# Mutating a minibinder against an Actinomyces ImmA/IrrE family metallo-endopeptidase

The target is an ImmA/IrrE family metallo-endopeptidase from Actinomyces.

Target sequence: MGTVTDRRIEWMESVAHVAGVTVEYTPTSSLDGFYEHAQRRITINSRLSTVQTVGVLAHELIHALHAHDGPQTEAIEARVDKLAARLLISPAEYAQAERLCGPHAGAIARELELPCWVVQAWQEQAYPMRDASSASRCNDECW

Starting binder sequence: MSEEEKKRERIFKKLAKEALKAMKKVRKKSGDGSSEEAMNKVKRKFRMALISHGFRAELVQALSERVAERLR

The two are predicted to dock like this:
Amino acid sequence: MGTVTDRRIEWMESVAHVAGVTVEYTPTSSLDGFYEHAQRRITINSRLSTVQTVGVLAHELIHALHAHDGPQTEAIEARVDKLAARLLISPAEYAQAERLCGPHAGAIARELELPCWVVQAWQEQAYPMRDASSASRCNDECW
Amino acid sequence: MSEEEKKRERIFKKLAKEALKAMKKVRKKSGDGSSEEAMNKVKRKFRMALISHGFRAELVQALSERVAERLR
């Protein structure tokens, strides 16, 4: 039986495969990951931790599912982050983690074994205008 | 991880395999307008099945289009 992070990666790789998208892991010096639409290929930096890999793979998978080709606007990238968070965290999983460890994104991220930015993006969609900055702050890593 | 997530993964893989098989069959029958109609029916059935198992409609729509495209 694999870890939670291993199972998430395996599942997302199967979604990519179903969509006709290959996932490759290779050392890179400048990017955590990217999607090349012409090649139907996701590339992930093999030096990332498994938790980091989960977040980056989810982000690139959203680009692949939406057939994004080349650079996207800041607004589209933010929406991609929110969709990636919805892919990785169900409402039930979020509610349970919040009950266990409170509403701070860093604590929830440690509980769920996800990058803090994923939890922050999830919180932003749940609390879209009001209090997003206060609820989504990552206390342990951001500052 | 939860048993519910594991069950959902198995359901996803099964539904995707069935959809690919059905879409491949439609592509194999070259034809005019009836082939397009048959493909749309398979896409719809795949989307509805995923939605009934809790997959989000927005992602399901994008996924069904990518699956159909891989068979061209």

All structures here are computed, so every effect on binding is a prediction and not a measurement.

## Trial 1: Arg56 to Ser and Ala62 to Arg

The binder's Arg56 becomes Ser and its Ala62 becomes Arg, and the pair comes out behind the starting design in the prediction. Arg56, in the loop before helix 3, originally lies against the target's Arg86, pairing like charges. Ala62, on helix 3, rests on the target's Leu65 and His66.

The variant has no reliable pose, so its contacts are unknown. A long, charged arginine may fit poorly where a methyl group sat, but the two mutations cannot be judged separately. The starting design remains the parent, the best design so far and the base for the next mutation.

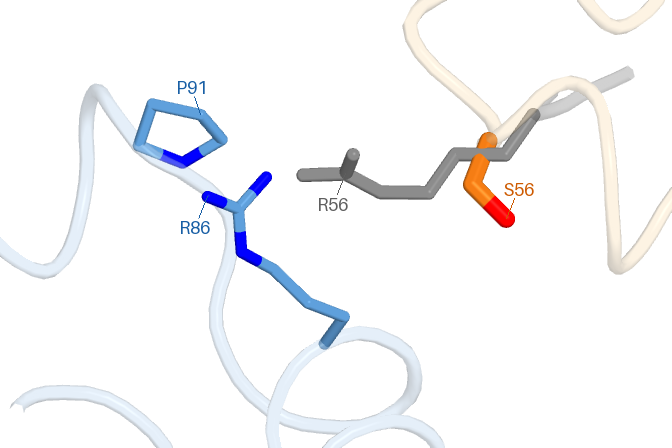
Arg56 to Ser near the target's Arg86 and Pro91, with the old side chain in gray, the new one in orange and target residues in blue. The close-ups each come from a single predicted structure, whose polar contacts are dashed; a bond that most other predictions lack is treated as absent in the text.

## Trial 2: Ala62 to Gly

Changing Ala62 to Gly in the binder's helix 3 is predicted to be tolerated, with about the same result as the parent. Alanine's methyl group meets the target's Leu65 and His66, whereas glycine only grazes Leu65. That small contact apparently contributes little. With nothing gained, the parent keeps its alanine.

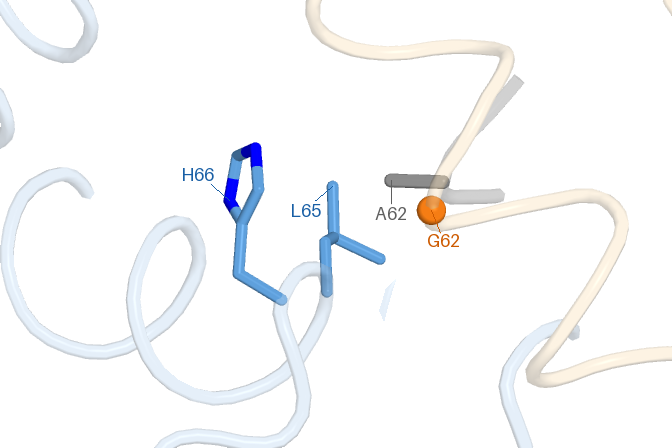
Ala62 to Gly beside the target's Leu65 and His66.

## Trial 3: Arg56 to Leu

With the binder's Arg56 changed to Leu, the modelled interaction gets stronger. Leucine still leans on the target's Arg86 from the loop, but it brings no positive charge. Nearby, the binder's Leu59 picks up a contact with the target's Ile62.

An arginine has a hydrocarbon stalk beneath its charged tip, so it can be a reasonable neighbor for a nonpolar residue. Leucine probably preserves the useful packing while removing the repulsion. This variant becomes the parent.

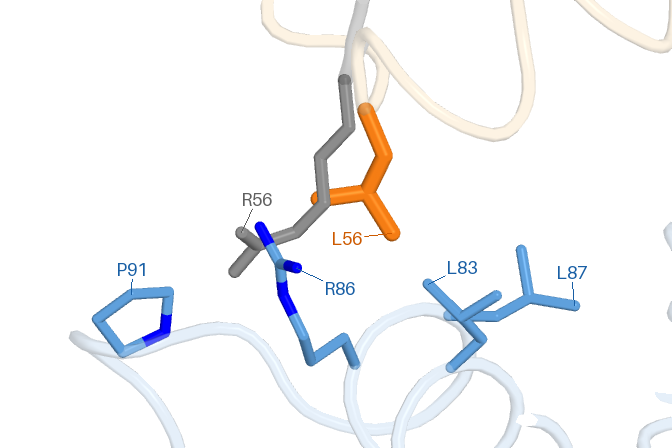
Arg56 to Leu with the target's Leu83, Arg86, Leu87 and Pro91.

## Trial 4: Glu58 to Arg and Leu59 to Gln

Glu58 to Arg and Leu59 to Gln, both in the binder's helix 3, make a design that is far less likely to bind, by the model. In the parent, Glu58 forms a salt bridge with the target's Arg86, and Leu59 nestles among the target's Ile62, Leu65, Leu83 and Leu87.

No dependable pose emerges for the variant. Either mutation could be responsible, since one would put a positive charge beside an arginine and the other a polar amide on a hydrophobic patch. Neither is kept.

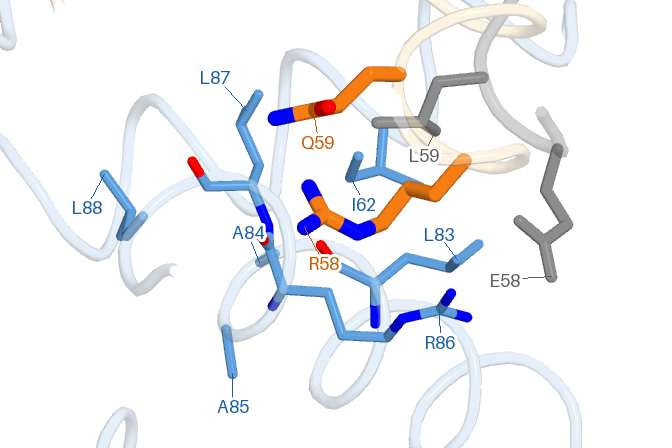
Glu58 to Arg and Leu59 to Gln, with the variant laid onto the parent's pose near the target's Ile62, Leu83, Arg86 and Leu87.

## Trial 5: Glu9 to Ile and Leu59 to Phe

Combining Glu9 to Ile in the binder's helix 1 with Leu59 to Phe in helix 3 is predicted to be advantageous. Position 9 lies on the target's Trp11 both before and after, but isoleucine offers that ring a nonpolar partner. Phe59 keeps the leucine's contacts with the target's Leu65 and Leu87, and trades Ile62 and Leu83 for Val15.

Elsewhere, the binder's Met1 gains the target's Val4 and Arg7, and its Glu4 meets the target's Glu93. The binder's Phe12 loses the target's Val18, its Leu63 loses Ala19, and its Glu58 no longer pairs with Arg86. Better hydrophobic matching is a plausible explanation, though neither mutation can take the credit alone. Both enter the parent.

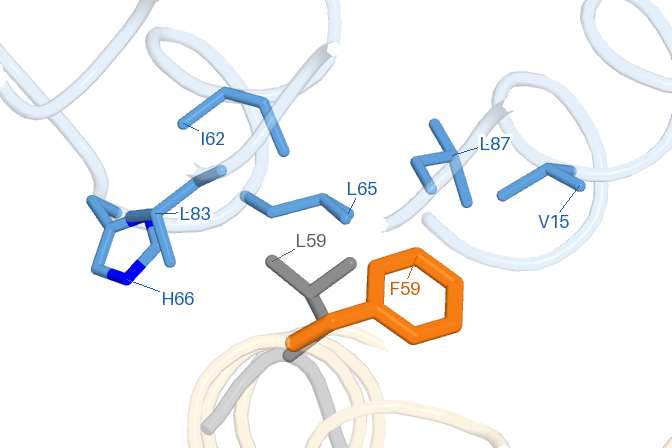
Leu59 to Phe among the target's Val15, Ile62, Leu65, His66, Leu83 and Leu87.

## Trial 6: Arg8 to Leu

When Arg8 in the binder's helix 1 is changed to Leu, the modelled interaction gets much weaker. The arginine hydrogen bonds to the backbone of the target's Leu87 and Leu88 and forms a salt bridge with its Glu93. Leucine can do neither, and merely brushes the target's Trp11.

Although the binder's Phe12 regains the target's Val18, its Met1, Glu4 and Glu5 all lose contacts. This suggests that Arg8 helps hold the beginning of helix 1 against the target. The parent stays as it is.

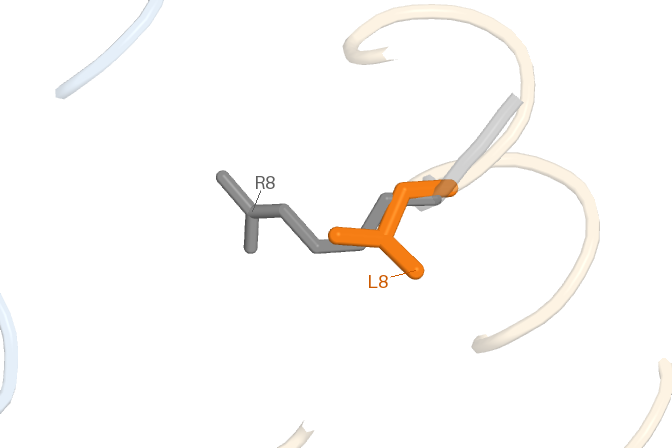
Arg8 to Leu, with the old binder laid onto the new pose and no target residue close enough to be drawn.

## Trial 7: Glu58 to Ile and Phe59 to Tyr

The binder's Glu58 goes to Ile and its Phe59 to Tyr, and the variant falls far behind in the prediction. In the current parent, Glu58 hydrogen bonds to the target's His66, pairs with Arg79 and touches Leu83. Isoleucine exchanges all this for packing against the target's Arg86. Tyr59 keeps the target's Leu87, swaps Val15 and Leu65 for Ile62 and Leu83, and hydrogen bonds to the backbone of Leu83 and Leu87.

The pose shifts too, and helix 1 changes partners, with the binder's Glu5 moving from the target's Arg8 to Arg7. Losing the acid at 58 may be costly, or the tyrosine's hydroxyl may force a poorer fit. Both mutations are dropped.

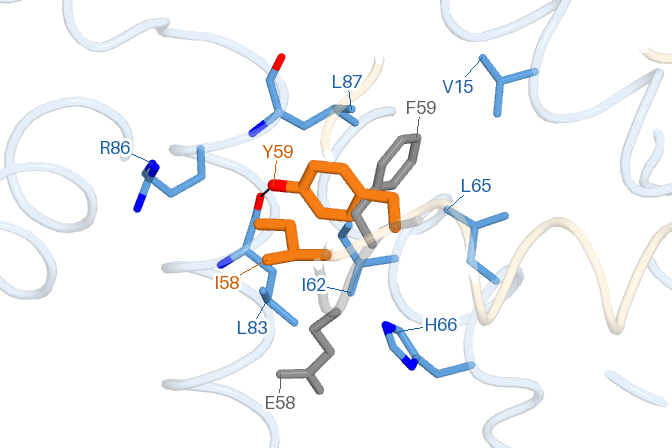
Phe59 to Tyr and Glu58 to Ile with the target's Val15, Ile62, Leu65, His66, Leu83, Arg86 and Leu87.

## Trial 8: Phe55 to Tyr

Phe55 to Tyr, in the binder's loop before helix 3, comes out ahead in the prediction. Phenylalanine sits against the target's Trp11, and tyrosine keeps that contact while also reaching Leu87. No hydrogen bond to the target appears for the added hydroxyl, so the benefit may come from the ring covering more of this hydrophobic surface. Tyr55 is carried forward.

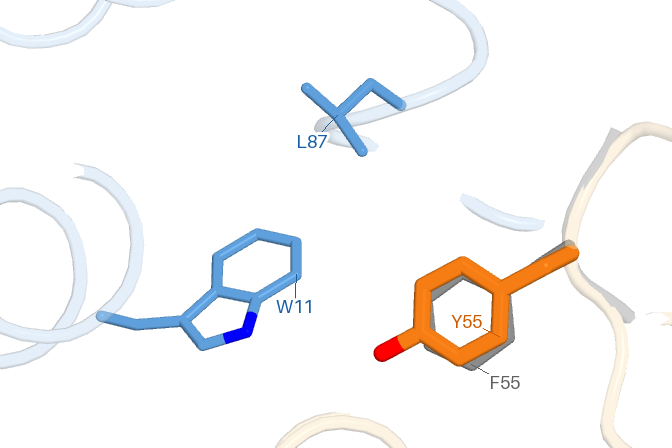
Phe55 to Tyr next to the target's Trp11 and Leu87.

## Trial 9: Glu5 to Gln

Changing Glu5 to Gln in the binder's helix 1 is predicted to be highly damaging. Glu5 forms a salt bridge with the target's Arg8. It also lies against the target's Glu93, with a backbone hydrogen bond, despite their matching charges.

Glutamine has nearly the same shape but is neutral, and it makes only glancing contact with the target's Arg8. The binder's Met1 and Glu4 lose contacts as well. The salt bridge seems to be worth more than relief from the nearby like charge, and Glu5 stays.

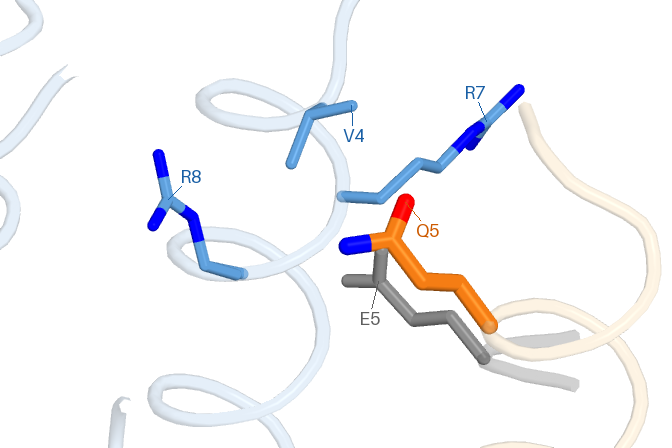
Glu5 to Gln near the target's Val4, Arg7 and Arg8, with the old binder laid onto the new pose.

## Trial 10: Arg8 to Lys and Tyr55 to Arg

With Arg8 changed to Lys and Tyr55 to Arg, the binder is much less likely to bind, by the model. The mutations alter both the helix 1 residue that grips the target's Leu87, Leu88 and Glu93 and the loop ring that covers its Trp11 and Leu87. The variant's placement is too uncertain to reveal new contacts, and the loss cannot be pinned on either position. The parent is unchanged.

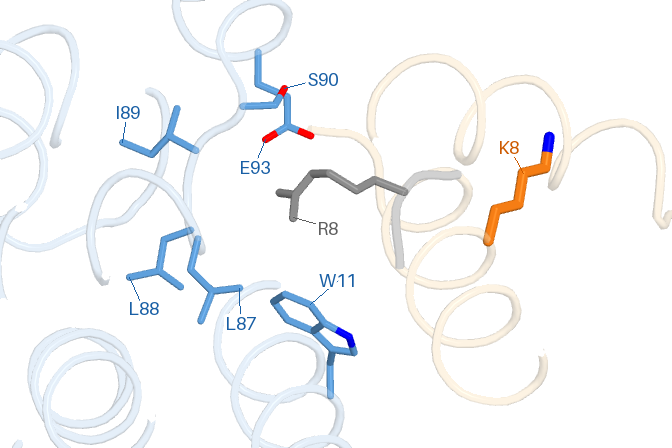
Arg8 to Lys, with the variant laid onto the parent's pose near the target's Trp11, Leu87, Leu88 and Glu93.

## Trial 11: Arg8 to Gln

The binder's Arg8 to Gln leaves the modelled interaction far weaker. Glutamine can donate hydrogen bonds, but it is shorter than arginine and uncharged. It finds no stable contact to replace the bonds to the target's Leu87, Leu88 and Glu93.

The binder's Ile9 gains the target's Arg7, while its Glu4 and Glu5 lose contacts with Glu93. Polarity alone appears insufficient at this spot on helix 1, so Arg8 remains.

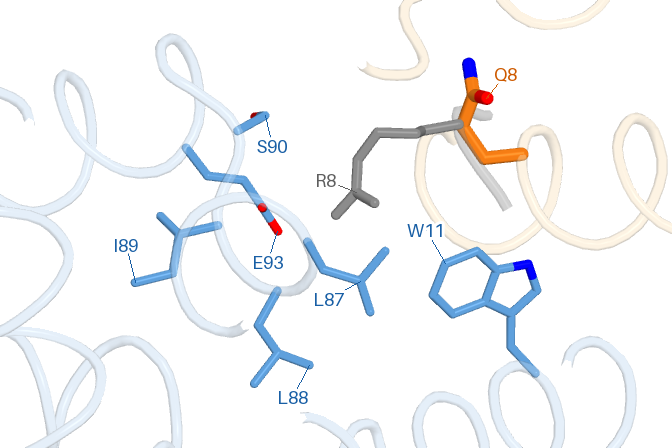
Arg8 to Gln with the target's Trp11, Leu87, Leu88, Ile89, Ser90 and Glu93.

## Trial 12: Val60 to Ser

Val60 to Ser, in the binder's helix 3, gives a design that is more likely to bind, by the model. Neither the nonpolar valine nor the smaller, polar serine touches the target consistently. The only gain is that the binder's Glu58 now also packs against the target's His66, so the contacts do not really explain the result. Ser60 joins the parent.

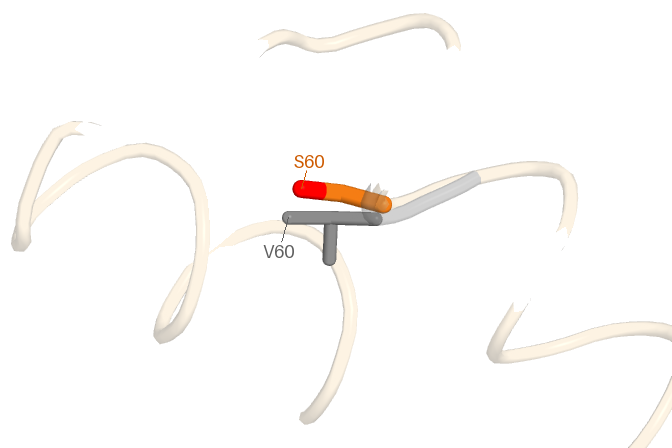
Val60 to Ser, with no target residue close enough to be drawn.

## Trial 13: Glu5 to Gln

Glu5 to Gln, now made in the binder carrying Ser60, comes out behind in the prediction, though by less than in trial 9. Gln5 retains the backbone hydrogen bond with the target's Glu93 but lacks the salt bridge to the target's Arg8.

The binder's Ser2 gains a hydrogen bond to the target's Glu93 and its Phe59 touches Val15, while its Met1, Gly54 and Tyr55 lose contacts. The missing charge is again the likely cause, and the mutation is set aside.

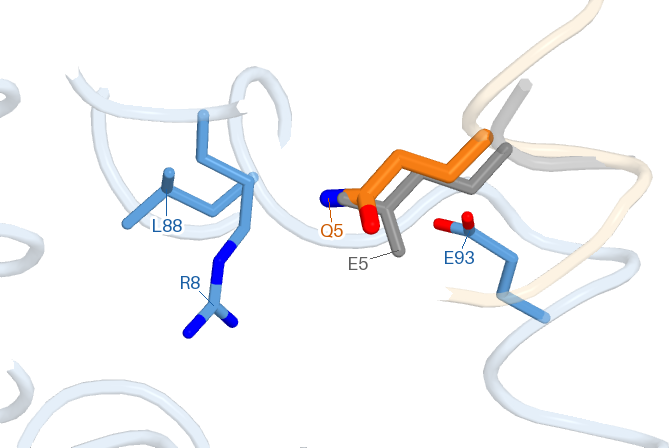
Glu5 to Gln beside the target's Arg8, Leu88 and Glu93.

## Trial 14: Arg8 to Lys

On its own, the binder's Arg8 to Lys is predicted to be damaging. Lysine preserves the positive charge yet holds no lasting contact with the target. The neighboring Glu5 also loses its salt bridge and backbone hydrogen bond, although the binder's Phe59 and Leu63 gain some hydrophobic packing.

Arginine's broad guanidinium group can donate hydrogen bonds in several directions at once. That probably lets it span the target's Leu87, Leu88 and Glu93 in a way that leucine, glutamine and lysine cannot. The parent keeps Arg8.

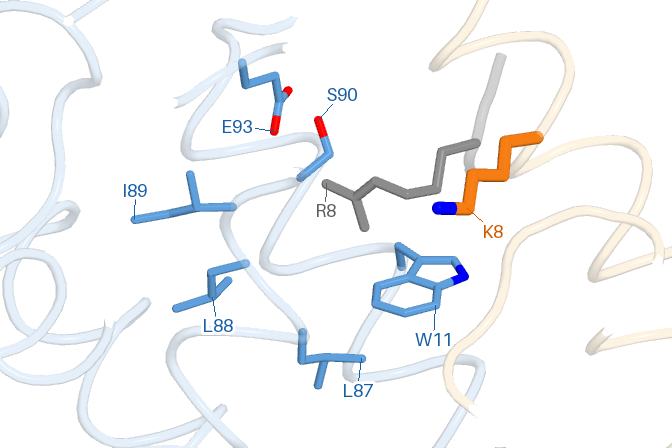
Arg8 to Lys with the target's Trp11, Leu87, Leu88, Ile89, Ser90 and Glu93.

## Trial 15: Leu56 to Arg

Leu56 to Arg restores the binder's original loop residue, and the modelled interaction gets much weaker. Both side chains lie against the target's Arg86, but arginine brings back the like charge. The binder's Phe12, Phe59 and Leu63 gain contacts, while its Met1 and Glu5 lose some. Together with trial 3, this points to charge repulsion as a liability here. Leu56 stays.

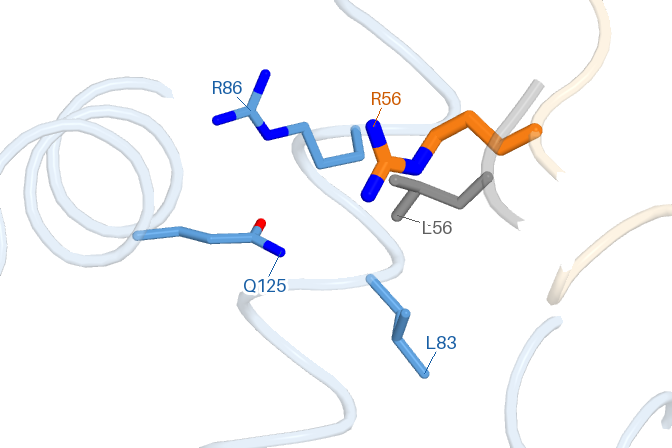
Leu56 to Arg near the target's Leu83, Arg86 and Gln125.

## Trial 16: Glu5 to Gln and Met48 to Lys

Glu5 to Gln in the binder's helix 1, paired with Met48 to Lys in helix 2, ends up behind in the prediction. Position 48 has no regular contact with the target in either form. Gln5 still rests on the target's Glu93 but loses the backbone hydrogen bond and the salt bridge with the target's Arg8.

The binder's Ser2 bonds to the target's Glu93, while the binder's own Arg8 lets go of the target's Leu88. The outcome resembles that of Gln5 alone in trial 13, so there is no clear sign of an effect from Lys48. Neither mutation is kept.

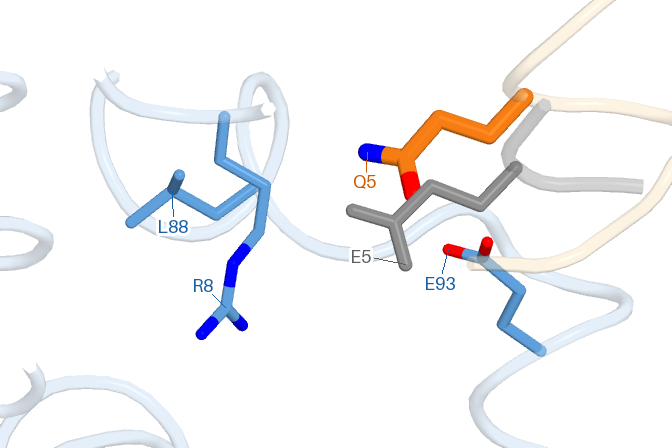
Glu5 to Gln with the target's Arg8, Leu88 and Glu93.

## The best design overall

The best design is the one from trial 12, carrying Glu9 to Ile, Phe55 to Tyr, Arg56 to Leu, Leu59 to Phe and Val60 to Ser. It comes out far ahead of the starting design in the prediction, and its interface is modelled with confidence.

Final binder sequence: MSEEEKKRIRIFKKLAKEALKAMKKVRKKSGDGSSEEAMNKVKRKFRMALISHGYLAEFSQALSERVAERLR

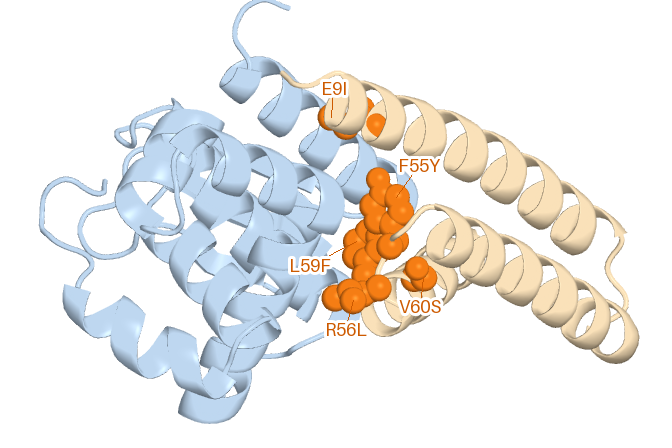
The whole final complex, with the target in pale blue, the binder in pale orange and the side chains that differ from the start as orange spheres.

## What this target wants from a binder

On helix 1, the predictions favor two specific charged residues. Binder position 8 does best as arginine, bonding to the target's Glu93 and the backbone of Leu87 and Leu88. Position 5 does best with its glutamate, which pairs with the target's Arg8.

Around the target's Trp11, Val15, Leu65 and Leu87, they favor nonpolar and aromatic side chains: the binder's Tyr55, and Ile9 with Phe59 as a pair. Leucine suits position 56, against the target's Arg86. The binder's Glu58 is worth retaining beside the target's His66 and Arg79, though it was never changed alone. Position 62 accepts alanine or glycine, and serine is preferred to valine at 60 for unclear reasons.

The binder's Phe12, Ala16, Leu63 and Val67 supply further hydrophobic packing, while its Arg66 and Arg70 hydrogen bond to the target's backbone. These were not mutated, so their importance is untested.

The predictions argue most clearly against arginine at binder position 56, neutralizing Glu5, and replacing Arg8, even with lysine. Arginine at 55, 58 or 62, isoleucine at 58, and glutamine or tyrosine at 59 also call for caution, although each was tried only alongside another mutation.